# Worked rounds: an antibody Fv against a ubiquitin-like protein

The target is a ubiquitin-like protein, shown here as what may be one domain of it.

Target sequence: MITAKTSSGFEIELDENIFRKDTELTEAMVFLDTDASGKCLFTAINHLLGPEGKKRLYEHLRTPEGTVALDDLAKAFGELVSCIKDGKNSASSPT

Starting antibody, heavy and light chains: VH: QVQLVQSGAEVQKPGASVKVSCKASGYTFTFYSMNWVRQATGQGLEWMGWMLHLIDLEGYAQKFQGRVTLTRNTSISTAYMELTSLRSEDTAVYYCATFFRKSFGRPNLKAYWGQGTLVTVSS VL: DIQLTQSPSSLSASVGDSVTITCRASQGDSDYFAWYQQRPGKVPEVLIYAVSTLASGVPSRFSGSGSGTDFTLTISSLQPEDVATYYCQKYDYESRTFGQGTRLEIK

Computed backbone of the complex, before any changes:
Amino acid sequence: MITAKTSSGFEIELDENIFRKDTELTEAMVFLDTDASGKCLFTAINHLLGPEGKKRLYEHLRTPEGTVALDDLAKAFGELVSCIKDGKNSASSPT
Amino acid sequence: QVQLVQSGAEVQKPGASVKVSCKASGYTFTFYSMNWVRQATGQGLEWMGWMLHLIDLEGYAQKFQGRVTLTRNTSISTAYMELTSLRSEDTAVYYCATFFRKSFGRPNLKAYWGQGTLVTVSS
Amino acid sequence: DIQLTQSPSSLSASVGDSVTITCRASQGDSDYFAWYQQRPGKVPEVLIYAVSTLASGVPSRFSGSGSGTDFTLTISSLQPEDVATYYCQKYDYESRTFGQGTRLEIK
Repeated sequence: MITAKTSSGFEIELDENIFRKDTELTEAMVFLDTDASGKCLFTAINHLLGPEGKKRLYEHLRTPEGTVALDDLAKAFGELVSCIKDGKNSASSPT
Repeated sequence: QVQLVQSGAEVQKPGASVKVSCKASGYTFTFYSMNWVRQATGQGLEWMGWMLHLIDLEGYAQKFQGRVTLTRNTSISTAYMELTSLRSEDTAVYYCATFFRKSFGRPNLKAYWGQGTLVTVSS
Repeated sequence: DIQLTQSPSSLSASVGDSVTITCRASQGDSDYFAWYQQRPGKVPEVLIYAVSTLASGVPSRFSGSGSGTDFTLTISSLQPEDVATYYCQKYDYESRTFGQGTRLEIK
């Protein structure tokens, strides 16, 4: 588990190995940037945070008018994902 | 401003290897996948493989399986493509490319390409 | 890997014409499908993604359609700057194959 924190001050514990454990999350991430429907973003959020984590994030982002802006949600998700360190570095740069 | 800057041109002999770098800036490197594509002079685009850098997930075109290896160094936002057992048919311009969208609320996807790296394989 | 076959391989048309390029995939399990334009001497640029969604800054005279294994790029009211090679691309979990290309010329 790692502590992930957004620029807006939202904080949550995340499983740093989640992308290796959850195939549906990983698939959503593979297509996230080219998905025109927006479904991949919501699938990824649901799987990364779970129902309670998603609820907490929505309440954190909710405006005084009672809405959650989609771009605020996407920004927060990107920041949380960026806190997860996974994979291996290349050896050295070619020269 | 999204930018992909590739390493310089290479001249290699048959049987050698080449490793092309692609340094990214202006976006979150680990969040977006990167594709490697080559194009021989006067020929079409040939997809080689992709990598989602955050989770070290990659896929390769069957033609290059076993000869191509994709890696990255996330601390310097740099992706690498290594091609081994070079042949004269591998002479091409090699590109890194990524998709980036500024907003999820509106369709505004754009592709960004490196400037290309010419690899010449000759005896 | 998915195989993509474009038709035609080349075509010549006049300014103002409407042209259609087709792409057939060897298998169709998703709608992750794109069209690219590569002008002479330039890097490719994405025109359309997710079958029919225009990429940023692309004129509305470009349109895409299709599903399954059959996909179409239509250019209405052809302009001189549309001289290019056009590629289809289908992407799934494992591969992101390009078609062989269609060269468009203005006569």

All structures and binding effects here are computed, not measured. Numbering runs sequentially along each chain shown. Each round edits the reference, the best design so far.

## 1. Heavy I55S with light Y49V

Heavy Ile55, in CDR-H2, packs on target Phe19. Light Tyr49, a framework residue, packs on target Thr34 and Ala36. What happens if the first becomes a small polar serine and the second a smaller, non-aromatic valine?

Result: The pair is expected to reduce affinity, so the reference stays as it is. The edited complex has no reliable modelled pose, and its new contacts cannot be read. Both edits shrink a side chain that packs on the target, which probably costs buried contact, but this round cannot divide the blame.

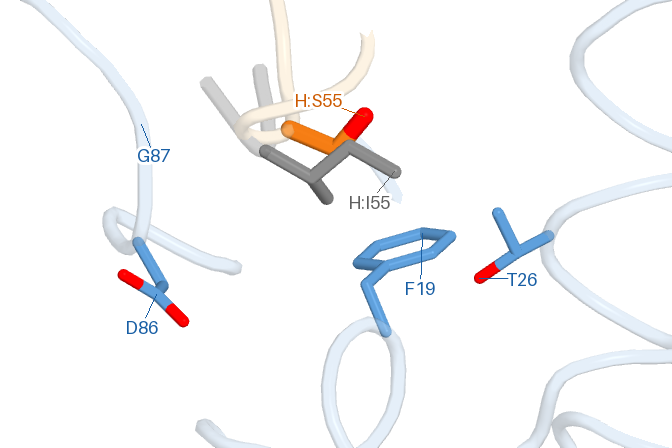
Heavy I55S in close-up (old side chain gray, new one orange, target blue), with target Phe19, Thr26, Asp86 and Gly87. Only one of the repeated predictions is pictured each time, with dashes for its possible hydrogen bonds; the text counts only contacts that most of the models share.

## 2. Heavy F104R

Heavy Phe104, in CDR-H3, packs on target Leu32, Leu41 and Ala74, while its backbone hydrogen-bonds to target Asp71. Can a long, charged arginine take its place?

Result: Affinity is expected to fall with this edit, and Phe104 is kept. The model does not settle on a trustworthy pose for the variant. A likely reason is that a positive charge is poorly suited to a pocket lined by leucine and alanine, even with an acidic residue nearby.

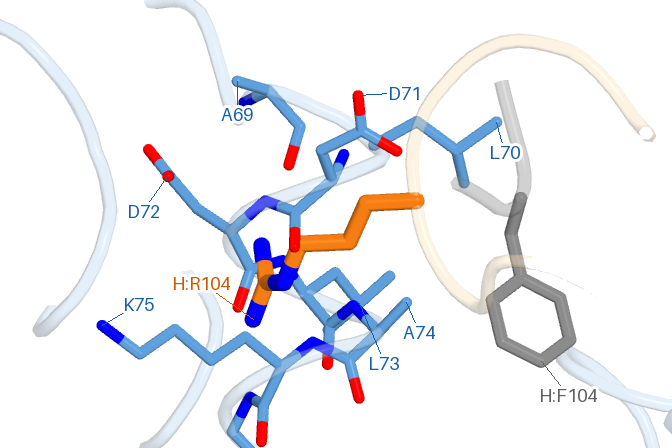
Heavy F104R, laid onto the earlier design's pose, with target Ala69, Leu70, Asp71, Asp72, Leu73, Ala74, Lys75 and Ala76.

## 3. Heavy W50I with heavy F99Q

Heavy Trp50, in CDR-H2, packs on target Val30. Heavy Phe99, in CDR-H3, packs on target Asp33 and Thr34. Does the interface tolerate losing both aromatic rings, one to isoleucine and one to glutamine?

Result: No; the two edits together are expected to reduce affinity, and neither is adopted. Ile50 makes no lasting contact with the target, and Gln99 only grazes Asp33 and Thr34. Heavy Leu52 and Leu109 also lose their packing on Met29 and Thr34. The smaller side chains probably fill the space less well, though the edits are not separated.

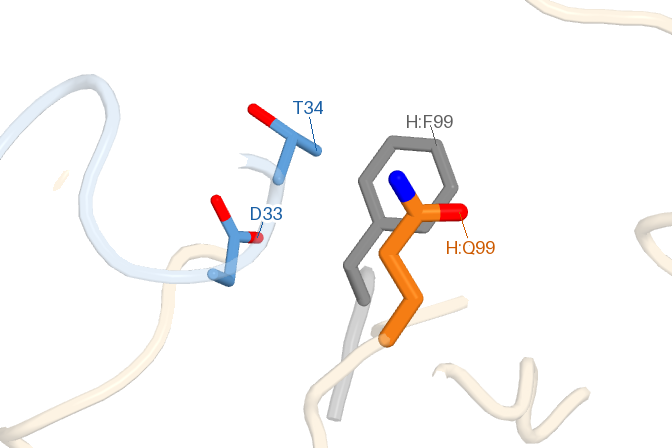
Heavy F99Q in close-up, with target Asp33 and Thr34.

## 4. Heavy L57K

Heavy Leu57, in CDR-H2, has only marginal contact with target Thr26 and Val30. What does a longer, positively charged lysine do there?

Result: This edit is expected to enhance affinity, and Lys57 joins the reference. The lysine now packs on Val30, and light Tyr93 gains packing on Thr26. In exchange, heavy Tyr32 loses its packing on Asp33 and heavy Leu54 its packing on Phe19. The longer side chain may simply reach Val30 better, its carbon chain lying against the valine.

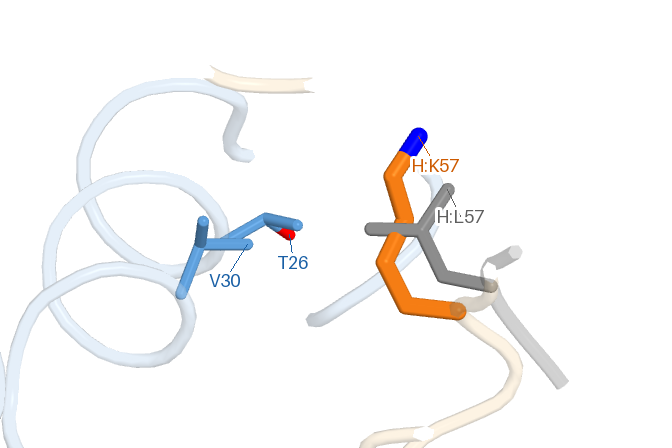
Heavy L57K in close-up, with target Thr26 and Val30.

## 5. Heavy F104Y

In the current reference, heavy Phe104 packs on target Leu70 and Ala74 and keeps its backbone hydrogen bond to Asp71. Does adding a hydroxyl to the ring, by changing it to tyrosine, alter binding?

Result: Affinity is expected to stay about the same, so phenylalanine remains. Tyr104 holds those contacts and also packs on Leu41. Retaining the aromatic ring probably preserves most of what this position offers.

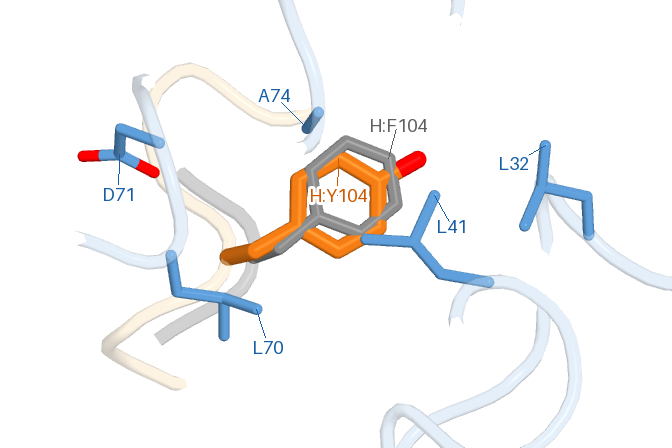
Heavy F104Y in close-up, with target Leu32, Leu41, Leu70, Asp71 and Ala74.

## 6. Heavy D56S with light R96D

Heavy Asp56, in CDR-H2, forms a salt bridge with target Lys88. Light Arg96, in CDR-L3, uses its side chain to hydrogen-bond to the backbone of target Val30. What follows if the aspartate becomes a neutral serine and the arginine an acidic aspartate?

Result: Together these edits are expected to reduce affinity sharply, and both are dropped. No dependable pose emerges for the variant. Serine cannot form the salt bridge to Lys88, and aspartate reverses the charge at light position 96. Either change could matter, and the round does not show which matters more.

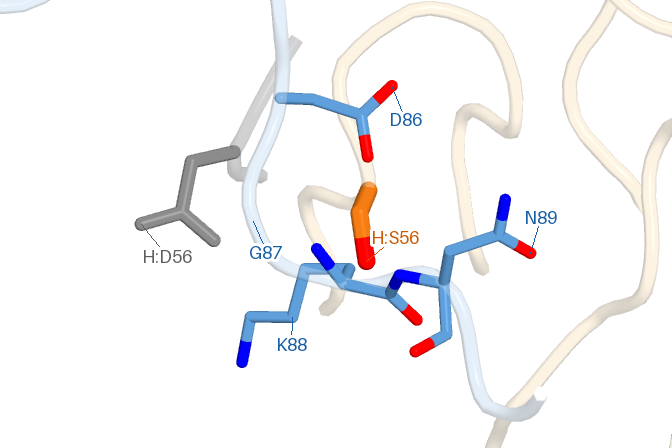
Heavy D56S, laid onto the earlier design's pose, with target Asp86, Gly87, Lys88 and Asn89.

## 7. Heavy L54I with heavy F100I

Heavy Leu54, in CDR-H2, packs on target Met29, Val81 and Ser82. Heavy Phe100, in CDR-H3, has no lasting target contact. Both become isoleucine. Does reshaping one greasy residue and trimming another change the outcome?

Result: The combination is expected to enhance affinity, and both edits enter the reference. Ile54 packs on Val81 alone, and Ile100 still has no lasting contact. Elsewhere, heavy Tyr32 regains Asp33, Leu52 gains Val30 and Lys19 hydrogen-bonds to Ser92, while Ser33, Phe99 and Arg101 each lose a contact. These mixed shifts do not explain the gain, and neither edit can claim it.

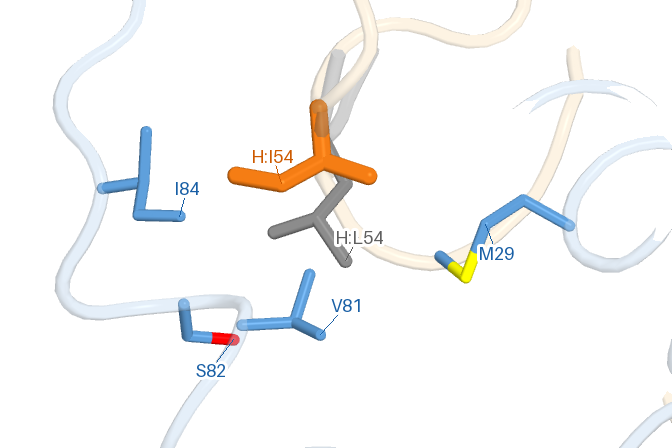
Heavy L54I in close-up, with target Met29, Val81, Ser82 and Ile84.

## 8. Heavy F104Y

The reference has changed around heavy position 104, where phenylalanine now packs on target Leu32, Leu41, Leu70 and Ala74. Does tyrosine fare differently in this setting?

Result: No change in affinity is expected, and Phe104 stays. Tyr104 keeps all the packing and the backbone hydrogen bond to Asp71, and its side chain adds one to Asp33. The extra bond may do little more than repay the cost of burying a polar hydroxyl.

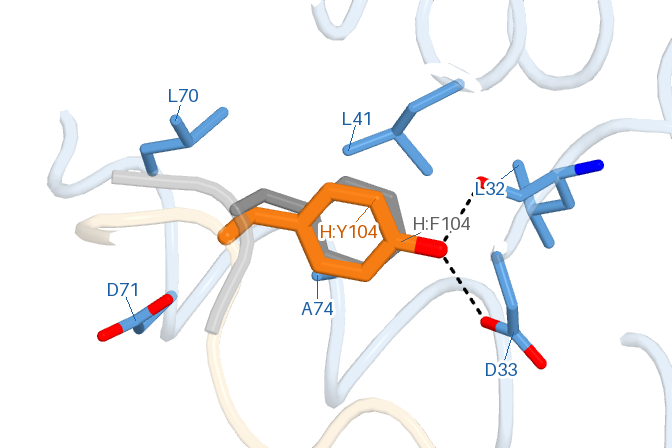
Heavy F104Y in close-up, with target Leu32, Asp33, Leu41, Leu70, Asp71 and Ala74.

## 9. Heavy D56P

Heavy Asp56 both packs on target Lys88 and forms a salt bridge with it. What if it becomes proline, which is uncharged and rigid?

Result: A severe loss is predicted: the edit is expected to reduce affinity greatly, and Asp56 is retained. Pro56 has only a faint contact with Gly87. Heavy Arg72 also loses its packing on Lys88, and heavy Ile55 its packing on Met29, though Ile54 gains Ile84. Losing the negative charge opposite Lys88 is the likeliest cause.

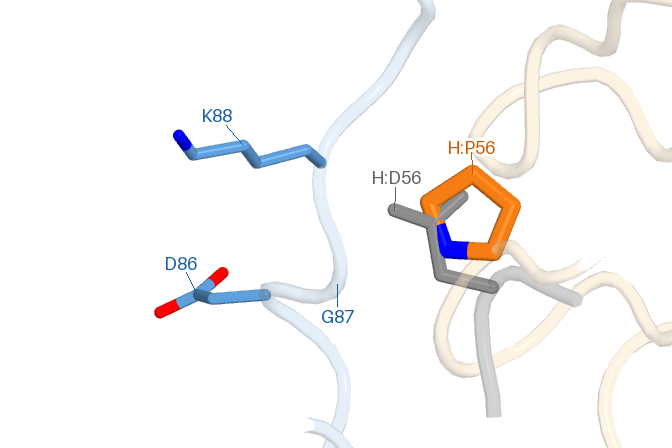
Heavy D56P in close-up, with target Asp86, Gly87 and Lys88.

## 10. Light D92Q with light Y93K

Two neighbours in CDR-L3 change. Light Asp92 only skims target Val30 and Phe31, while light Tyr93 packs on Glu27 and Val30. Can glutamine and lysine replace them?

Result: The pair is expected to reduce affinity, leaving the reference untouched. Gln92 still makes only slight contact, with Phe31. Lys93 loses the firm packing and touches Thr23, Val30 and Phe31 lightly. The missing aromatic ring at position 93 is a plausible reason, but the edits were made together.

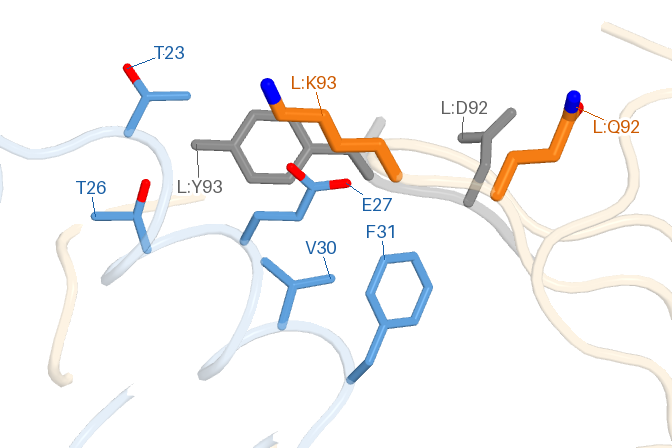
Light Y93K and D92Q in close-up, with target Thr23, Thr26, Glu27, Val30 and Phe31.

## 11. Heavy Y32H

Heavy Tyr32, in CDR-H1, packs on target Asp33. What happens when this ring is exchanged for the smaller, more polar ring of histidine?

Result: Affinity is expected to improve, and His32 is carried forward. It still packs on Asp33 and now hydrogen-bonds to it. Heavy Glu58 gains a salt bridge with Lys88, and Arg101 gains hydrogen bonds to Asp33 and Ala36, while Lys19 and Ser103 each lose one. A polar ring that can pair with an acidic residue probably suits this spot.

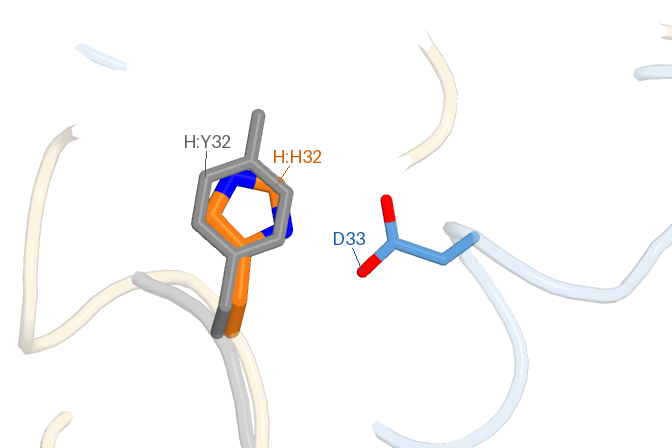
Heavy Y32H in close-up, with target Asp33.

## 12. Heavy G105L

Heavy Gly105, in CDR-H3, lies close to target Leu70 and Asp71 but scarcely contacts them. Would a leucine side chain help by filling the space?

Result: The edit is expected to leave affinity about level, and glycine stays. Leu105 does pack on Leu70 and Asp71, and heavy Ser103 regains its hydrogen bond to Asp71. Against that, heavy Glu58 loses its salt bridge with Lys88 and light Tyr91 its packing on Phe31. The gains and losses may cancel.

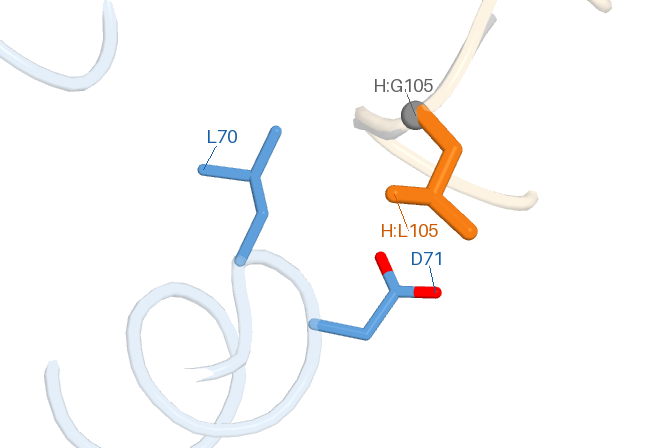
Heavy G105L in close-up, with target Leu70 and Asp71.

## 13. Light Y32N

Light Tyr32, in CDR-L1, packs on target Phe31. Does the position need its aromatic ring, or will a small polar asparagine serve?

Result: Asparagine is expected to neither raise nor lower affinity noticeably, and the tyrosine is kept. Asn32 still packs on Phe31, which may be why so little changes. Some heavy-chain contacts with Lys88, from Asp56, Glu58 and Arg72, disappear from the model without an evident penalty.

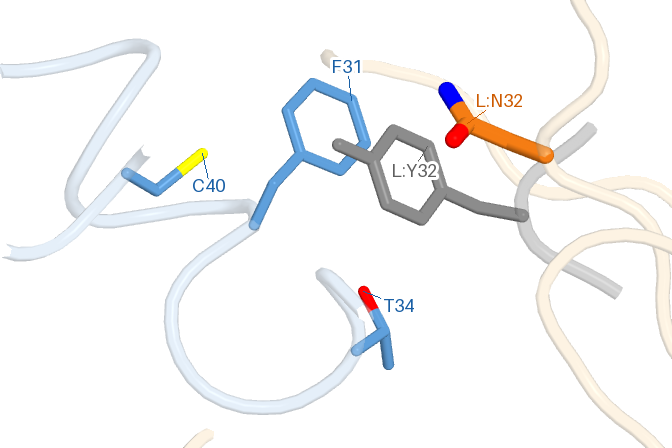
Light Y32N in close-up, with target Phe31, Thr34 and Cys40.

## 14. Heavy F99W with heavy F104Y

Heavy Phe99 now only brushes target Asp33, while heavy Phe104 remains packed among Leu32, Leu41, Leu70 and Ala74. Do a larger ring at 99 and a hydroxylated one at 104 work together?

Result: Affinity is expected to hold steady, and neither edit is taken up. Trp99 touches Asp33 as lightly as before. Tyr104 trades packing on Leu32 for a side-chain hydrogen bond to that residue's backbone, and heavy Arg101 loses its bond to Ala36. Aromatic character survives at both positions, in keeping with the small effect.

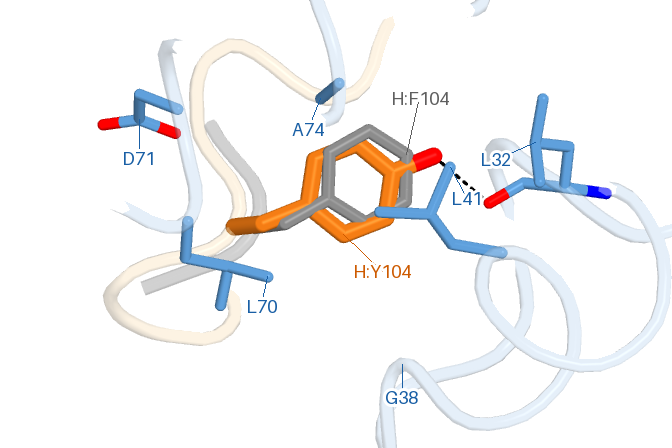
Heavy F104Y in close-up, with target Leu32, Gly38, Leu41, Leu70, Asp71 and Ala74.

## 15. Heavy R101P

Heavy Arg101, in CDR-H3, packs on target Asp33 and hydrogen-bonds to it through its backbone. Its side chain also hydrogen-bonds to the backbone of Asp35 and Ala36. Can proline stand in?

Result: Proline is expected to reduce affinity, so the arginine remains. Pro101 still packs on Asp33, but all of those hydrogen bonds go. Contacts from heavy Leu52 and Leu109 and light Tyr93 are lost too. Proline has no polar side chain with which to replace the arginine's bonds, a likely part of the cost.

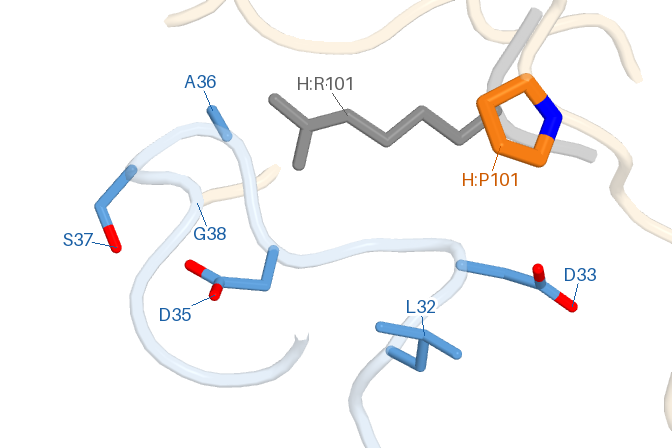
Heavy R101P in close-up, with target Leu32, Asp33, Asp35, Ala36, Ser37 and Gly38.

## 16. Light Y32M

Light Tyr32 still packs on target Phe31. What if the replacement is methionine, flexible and hydrophobic?

Result: Again the expected affinity is essentially unchanged, and the reference keeps tyrosine. Met32 packs on Phe31 just as the tyrosine does. Preserving that one contact may be enough here.

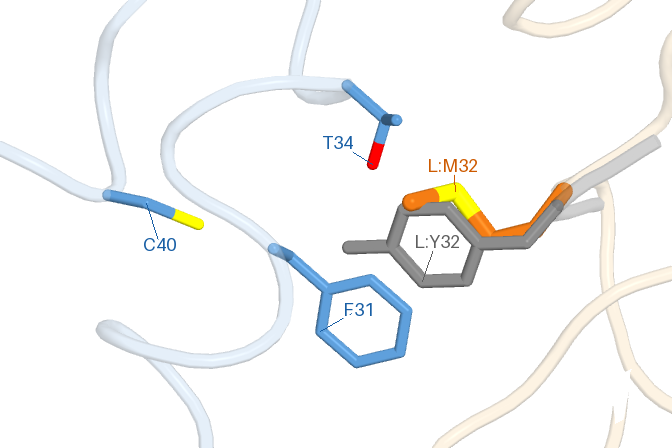
Light Y32M in close-up, with target Phe31, Thr34 and Cys40.

## 17. Light Y49T

Light Tyr49 packs on target Thr34 and Ala36. What does the much smaller threonine do when it is the only edit?

Result: The edit is expected to reduce affinity, and Tyr49 stays. Thr49 has no lasting target contact, and light Thr53 loses its packing on Ala36. New packing by heavy Ile54 and by light Tyr32 and Tyr93 does not make up for this. Threonine is probably too small to replace the tyrosine's contact surface.

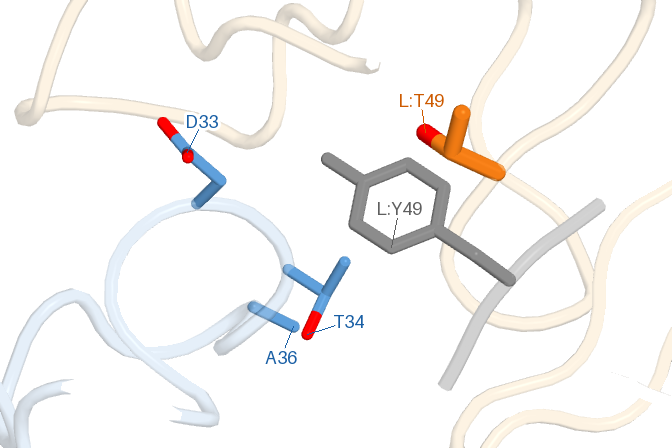
Light Y49T in close-up, with target Asp33, Thr34 and Ala36.

## The final design

The best design is the reference set in round 11, carrying heavy L57K, L54I, F100I and Y32H. Compared with the start, it is expected to enhance affinity greatly.

Final antibody, heavy and light chains: VH: QVQLVQSGAEVQKPGASVKVSCKASGYTFTFHSMNWVRQATGQGLEWMGWMLHIIDKEGYAQKFQGRVTLTRNTSISTAYMELTSLRSEDTAVYYCATFIRKSFGRPNLKAYWGQGTLVTVSS VL: DIQLTQSPSSLSASVGDSVTITCRASQGDSDYFAWYQQRPGKVPEVLIYAVSTLASGVPSRFSGSGSGTDFTLTISSLQPEDVATYYCQKYDYESRTFGQGTRLEIK

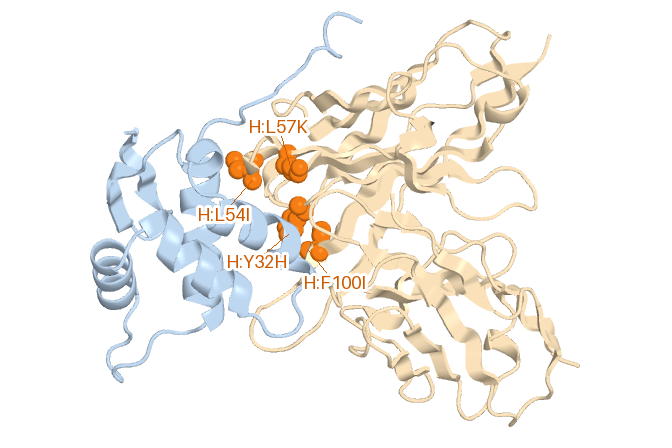
The whole final complex, target pale blue and binder pale orange, with the side chains that differ from the start as orange spheres.

## What this target wants from a binder

The predictions favor an aromatic residue at heavy 104, against target Leu32, Leu41, Leu70 and Ala74. Phenylalanine and tyrosine serve about equally, while arginine is disfavored. They also favor keeping tyrosine at light 49, against Thr34 and Ala36: threonine alone is predicted to weaken binding, and valine did no better in a paired edit.

Charge matters at the edges. An acidic residue at heavy 56 suits target Lys88; proline there is predicted to be very costly, and serine fared as badly alongside a second edit. Arginine at heavy 101 suits the backbone of Asp35 and Ala36, and proline should be avoided. Histidine at heavy 32 suits Asp33 better than tyrosine, and lysine at heavy 57 is favored over leucine beside Val30.

Some advice is less certain because edits came together. Keeping heavy Trp50, heavy Ile55 and light Tyr93 looks prudent, as does keeping light Arg96, but none was tested alone. Isoleucine at heavy 54 and 100 is favored only as a pair. At heavy 99, tryptophan appears tolerable and glutamine is suspect.

Other positions are forgiving. Light 32 accepts tyrosine, asparagine or methionine, all of which pack on Phe31, and heavy 105 accepts glycine or leucine. Leucine's added packing at 105 brings no predicted gain, a reminder that a new contact is not always a better binder.